# Nanobody variants against a phage gp6-like head-tail connector protein

The starting design is a 121-residue nanobody that sits on a mostly helical surface of its target, a phage gp6-like head-tail connector protein from Gammaproteobacteria. No experiment stands behind the structures or binding outcomes described here; all are computed predictions.

Target sequence: MSDYITLDLAKSHLRVLHARDDSYIELLIKAALKAVRNYIDRDFAEVQLKWGVPSDVLPEDLIFAALLIIGDMYQNRAAQTDAALFINIACERLMGPYVKKGVK

Starting nanobody: QVQLVETGGGLVQPGGSLRLSCTASGFTSTPGLMHWVRQAPGKGLEWLSGISSSGGSTFYADSVKGRFTISRDNAKNTLYLQMNSLQPDDTAVYFCAKLAYDSGGRLQEYWGQGTQVTVSS

The predicted pose of the binder on its target:
Amino acid sequence: MSDYITLDLAKSHLRVLHARDDSYIELLIKAALKAVRNYIDRDFAEVQLKWGVPSDVLPEDLIFAALLIIGDMYQNRAAQTDAALFINIACERLMGPYVKKGVK
Amino acid sequence: QVQLVETGGGLVQPGGSLRLSCTASGFTSTPGLMHWVRQAPGKGLEWLSGISSSGGSTFYADSVKGRFTISRDNAKNTLYLQMNSLQPDDTAVYFCAKLAYDSGGRLQEYWGQGTQVTVSS
Repeated sequence: MSDYITLDLAKSHLRVLHARDDSYIELLIKAALKAVRNYIDRDFAEVQLKWGVPSDVLPEDLIFAALLIIGDMYQNRAAQTDAALFINIACERLMGPYVKKGVK
Repeated sequence: QVQLVETGGGLVQPGGSLRLSCTASGFTSTPGLMHWVRQAPGKGLEWLSGISSSGGSTFYADSVKGRFTISRDNAKNTLYLQMNSLQPDDTAVYFCAKLAYDSGGRLQEYWGQGTQVTVSS
């Protein structure tokens, strides 16, 4: 469950005005945020603590990376399980500063 | 009142250059991630480029990397897109957009009205 990207925010980013895809977009939001979390290899609580943001906020870079993933998945009607396949170079650069460095 | 206004569009010949500007107003001193998106006639939205709040990090779609340069002047609340080597398939309405928190603490994305860029001989 995540309030980081509301349905309205995702629809604004996609510029979708109808409601016919709302359930699908909700799945994409969850999938994209999970892909971001897995890529950085940190729980969002750790991000919030280390970067000093409130517990219901993420740095805008991570939010935008998730929005890019949502946009590409929506345009291609991708299954929600495929979110990691949509991490492109821009996403990697946005997420890079937040990636957990190797164990040690 | 929050507003984003794009300027600088117009008609240009292939190979030409344009510089787009986007002025943000009504946002109280909250720098945020800003970005450019375009929509060609009869096509969907194509995200082009983004820039971090500080201007220290820039991001580009592969389709425009090397030809377009994003920048910002936070003192003027203005976002820029320098577009070089323009081709007919760059013809589109170009929008700027900004992520910002509203008064309720929710992250929102605000859009300008767009500026037309036409590349034609």

Numbering runs sequentially along each chain and follows no antibody scheme. Binder residues L33, H35, W47 and L99 gather around target F64, while binder F59 lies against target R93 and L94, and binder L107 against target L9 and I63. Binder E109 and W111 hydrogen-bond to the target's S12–H13 segment, and binder L45 rests on target R15. Each round is compared with the reference, the best design up to that point.

## Round 1: L33G

The L33G variant, altered in CDR1, is predicted to bind far less strongly than the reference. Leucine lies against target E60 and F64, and its backbone hydrogen-bonds to E60. The glycine variant cannot be placed reliably, so lost nonpolar packing is an inferred cause.

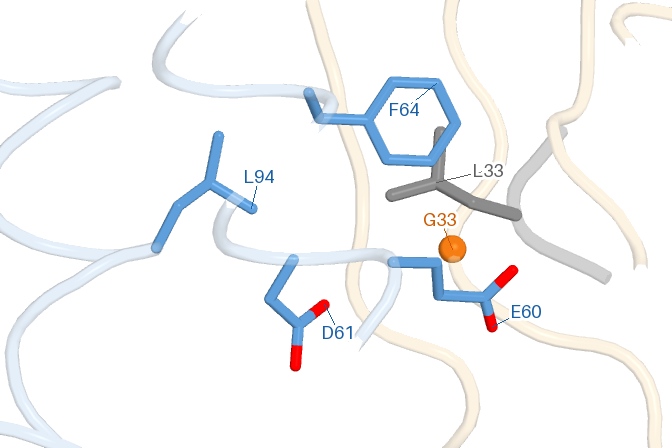
L33G near target E60, D61, F64 and L94, with the old side chain in gray, the new residue in orange and target residues in blue. Dashes in these pictures mark polar contacts in a single prediction; a bond that most other predictions lack is treated as absent in the text.

## Round 2: Y101F

With Y101F in CDR3, the binder underperforms the reference in prediction. Tyrosine only grazes target V57, and no dependable binding mode emerges for phenylalanine. The missing hydroxyl may matter, but the contacts do not show why.

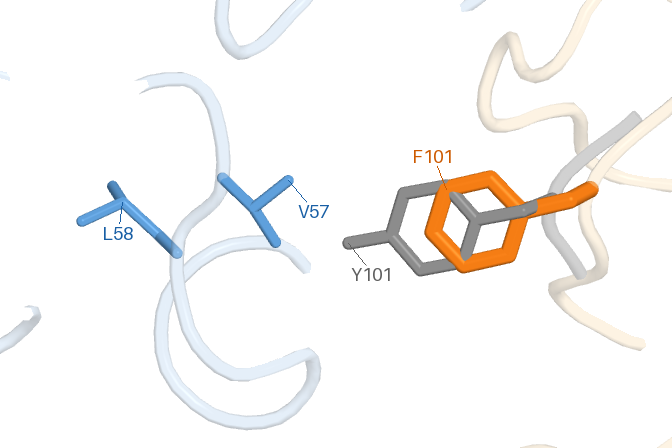
Y101F beside target V57 and L58.

## Round 3: G32Y

For G32Y in CDR1, the predicted call is essentially no effect on binding. Tyrosine settles against target E60, which glycine only brushes. The added contact brings no evident benefit, and G32 stays.

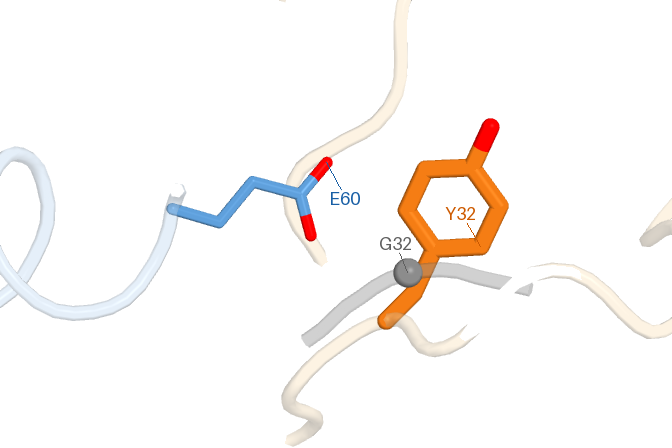
G32Y beside target E60.

## Round 4: E109T

Were the binder to take on E109T in CDR3, the expected result would be a large loss of binding. Glutamate hydrogen-bonds to target H13 and rests against it, while its backbone bonds to target S12. The variant has no trustworthy placement; threonine may be too short to reproduce the H13 interaction.

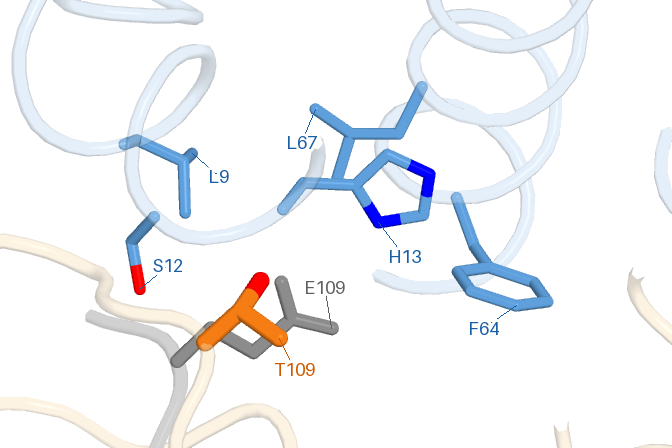
E109T with target S12, H13 and neighboring residues.

## Round 5: G32S

When it comes to G32S, predicted binding stays about where it was. Serine, like glycine, makes only glancing contact with target E60, and the mutation is not kept. Together with G32Y, this suggests a tolerant position.

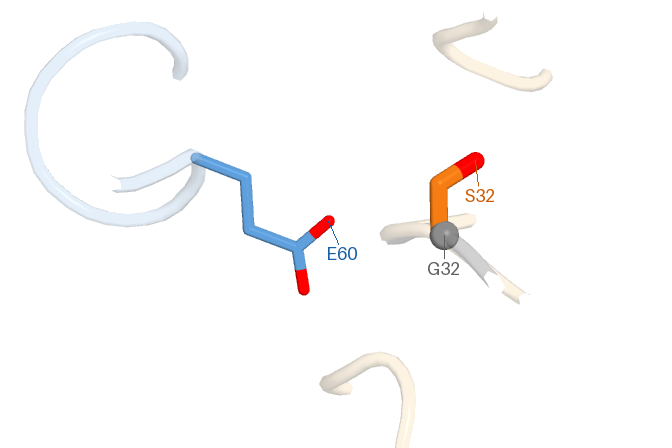
G32S next to target E60.

## Round 6: H35Q

Computationally, the binder carrying H35Q in CDR1 compares unfavorably with the reference. Histidine sits against target F64, whereas the glutamine variant's position is uncertain. A flat ring probably suits this aromatic neighbor better than a flexible amide does.

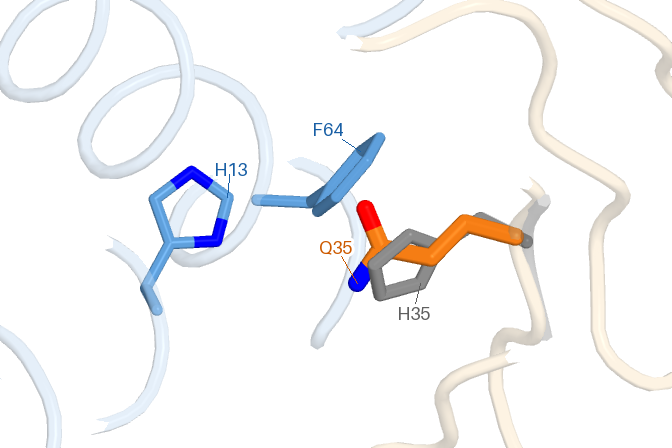
H35Q with target H13 and F64.

## Round 7: L99Q

In the model, the CDR3 variant L99Q seems to bind much less strongly than the reference. Leucine also contacts target F64, and no convincing complex forms with glutamine. Burying a polar amide in this hydrophobic patch is plausibly costly.

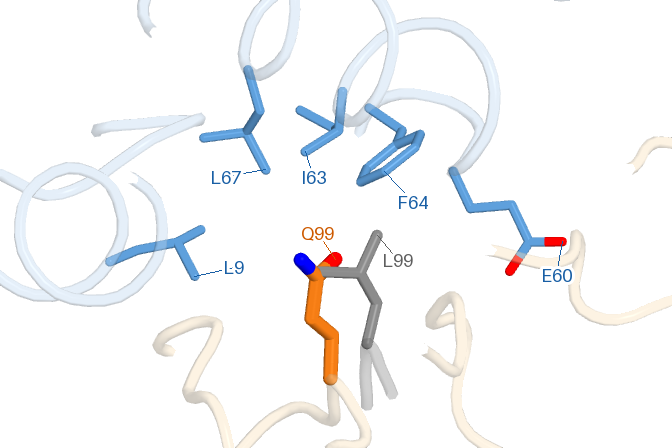
L99Q among target L9, E60, I63, F64 and L67.

## Round 8: L33S

Assessed with L33S, the binder is predicted to underperform the reference. Serine is small and polar, a poor substitute for leucine against target E60 and F64. That reading also fits the larger loss with glycine, although the serine variant's own contacts are unresolved.

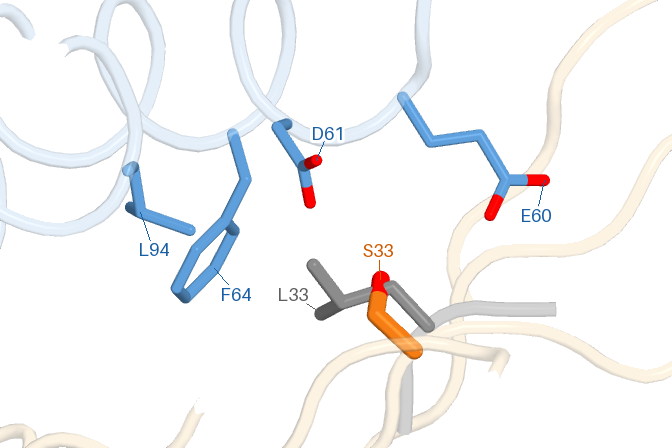
L33S near target E60, D61, F64 and L94.

## Round 9: L33F

The prediction for L33F is enhanced binding. Phenylalanine keeps the contact with target F64 and reaches target L94, although leucine's packing and backbone hydrogen bond with E60 are absent from this model. The order of glycine, serine, leucine and phenylalanine suggests that the site rewards hydrophobic bulk. L33F is carried forward as the new reference.

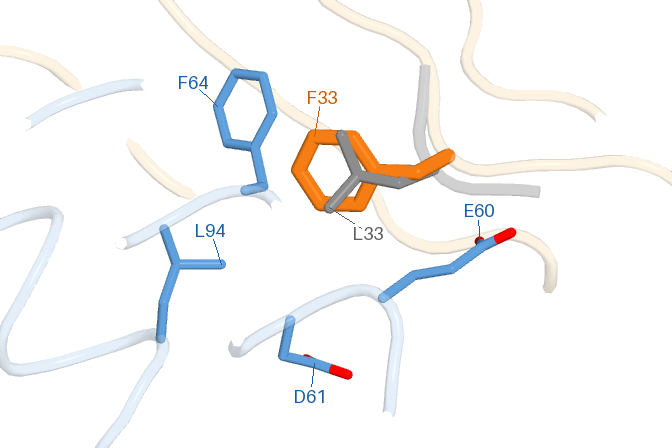
L33F near target E60, D61, F64 and L94.

## Round 10: Y101G

Adding Y101G would bring a large loss of predicted binding. Tyrosine's faint touch on target V57 gives way to no stable contact. Elsewhere, binder L107 loses target L9, and binder L45 picks up target L14. As phenylalanine also fares poorly here, tyrosine may support the shape of CDR3 through both ring and hydroxyl.

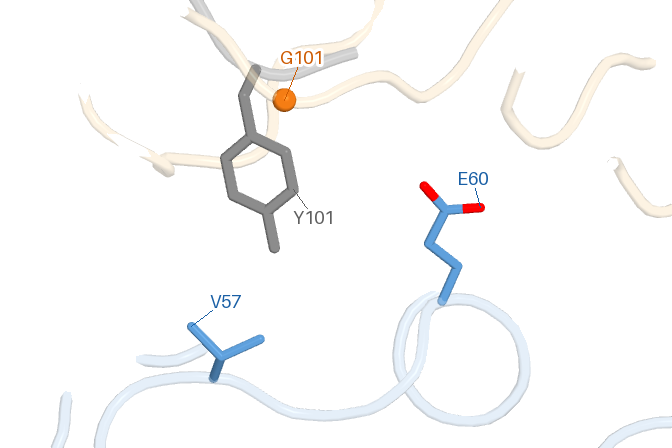
Y101G with target V57 and E60.

## Round 11: E109T

As for E109T, now alongside F33, modelled binding gets worse. Threonine keeps the backbone hydrogen bond to target S12 and lies against S12 and H13, but the hydrogen bond to H13 disappears. A new contact between binder F95 and target R15 apparently does not compensate. The loss is milder than in round 4 and is consistent with the idea that threonine lacks reach.

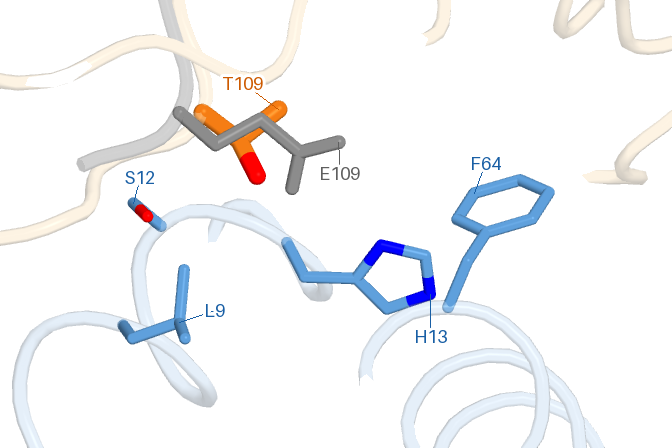
E109T with target L9, S12, H13 and F64.

## Round 12: E109L

By computation, the binder carrying E109L compares very unfavorably with the reference. Leucine's side chain cannot hydrogen-bond to target H13 as glutamate's can, and the variant finds no reliable seat. Nonpolar bulk appears to be no replacement here.

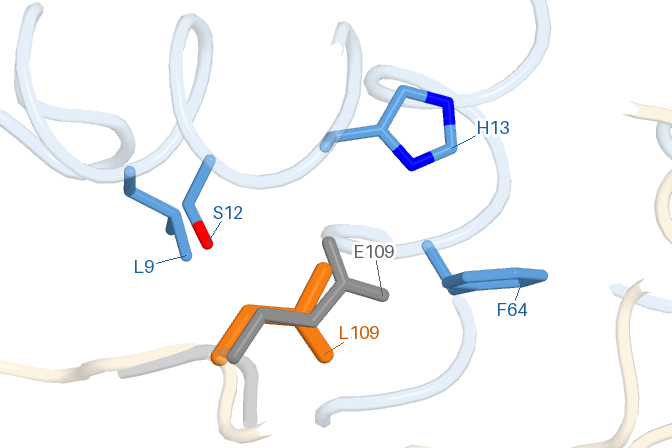
E109L with target L9, S12, H13 and F64.

## Round 13: E109R

The E109R variant is expected to bind far less strongly than the reference. Arginine is longer than glutamate, opposite in charge and unable to accept a side-chain hydrogen bond from target H13. Any of these could contribute, but the complex is too uncertain to distinguish them.

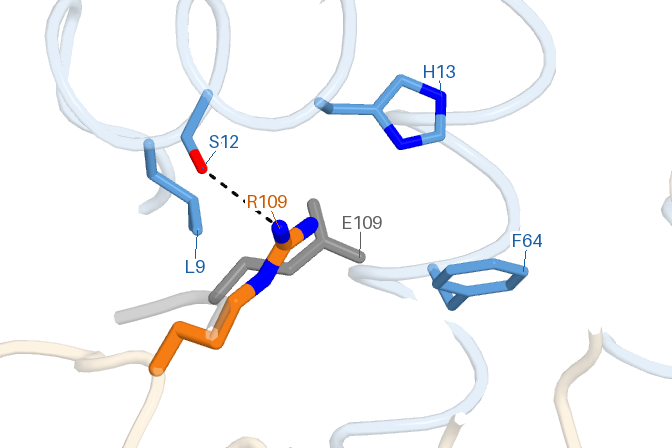
E109R with target L9, S12, H13 and F64.

## Round 14: S57R

With S57R in CDR2, the binder outperforms the reference in prediction. Serine has no lasting contact with the target. Arginine forms a salt bridge with target D61, hydrogen-bonds to the backbone of target R93 and leans on target P97. The backbone of binder T58 also gains a hydrogen bond to R93. Length and positive charge likely let arginine engage partners beyond serine's reach. The reference becomes L33F/S57R.

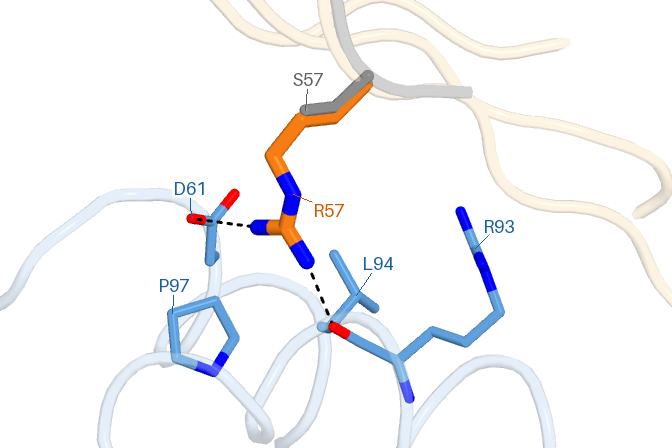
S57R among target D61, R93, L94 and P97.

## Round 15: Q108W

For Q108W in CDR3, the predicted call is reduced binding. Glutamine skims target L9, whereas tryptophan rests on target D8, and binder L99 gains contact with target F64. However, hydrogen bonds are lost from binder S53 to target E60 and from binder E109 to the backbone of target H13. The bulky ring may shift the binder enough to trade useful polar bonds for less useful packing.

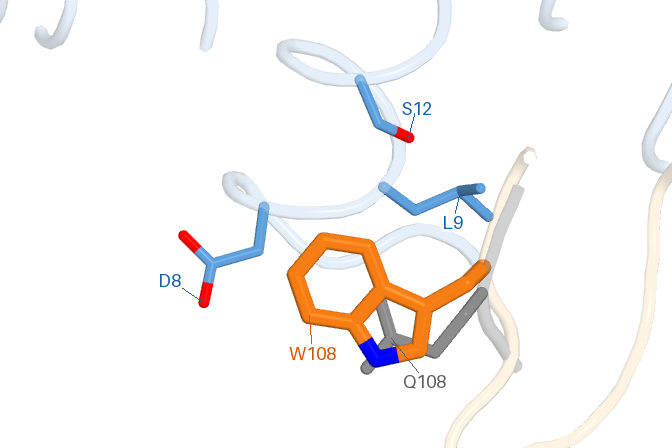
Q108W beside target D8, L9 and S12.

## Round 16: E109P

Were the binder to adopt E109P, the computed result would be a large loss of binding. In the reference, E109 hydrogen-bonds to both the side chain and the backbone of target H13, and through its own backbone to target S12. The proline variant yields no credible arrangement. Proline has neither a carboxylate nor a backbone NH and restricts the loop, so it probably disrupts this network.

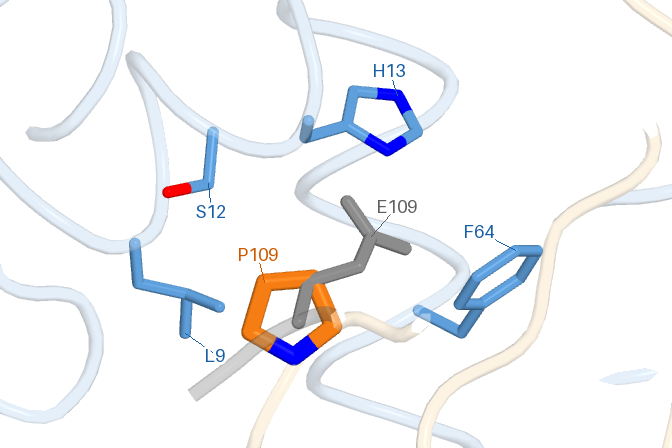
E109P with target L9, S12, H13 and F64.

## The final design

The best design is L33F/S57R. It is predicted to bind far better than the start, and its interface is modelled with moderate confidence.

Final sequence: QVQLVETGGGLVQPGGSLRLSCTASGFTSTPGFMHWVRQAPGKGLEWLSGISSSGGRTFYADSVKGRFTISRDNAKNTLYLQMNSLQPDDTAVYFCAKLAYDSGGRLQEYWGQGTQVTVSS

In this complex, binder F33 lies against target E60, F64 and L94 and shows the backbone hydrogen bond to E60 that is missing in round 9.

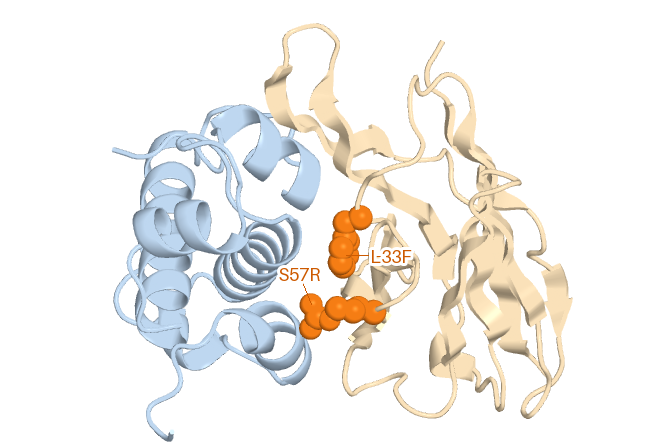
The whole final complex, with the target in pale blue, the binder in pale orange and the L33F/S57R side chains as orange spheres.

## What this target wants from a binder

The predictions favor hydrophobic and ring-shaped side chains around target F64 and L94: phenylalanine at binder position 33, histidine at 35 and leucine at 99, although the direct contact of L99 varies between models. Binder W47, F59 and L107 extend this nonpolar surface, but no mutation tests them.

They also favor specific polar partners. Glutamate at binder position 109 engages target S12 and H13, accompanied by the untested W111, and arginine at position 57 reaches target D61 and R93. Tyrosine is preferred at binder position 101 despite its minimal contact, while position 32 accepts glycine, serine or tyrosine about equally.

The binder changes they disfavor are small residues at 33, glutamine at 35 or 99, trimming the tyrosine at 101, tryptophan at 108, and threonine, leucine, arginine or proline at 109.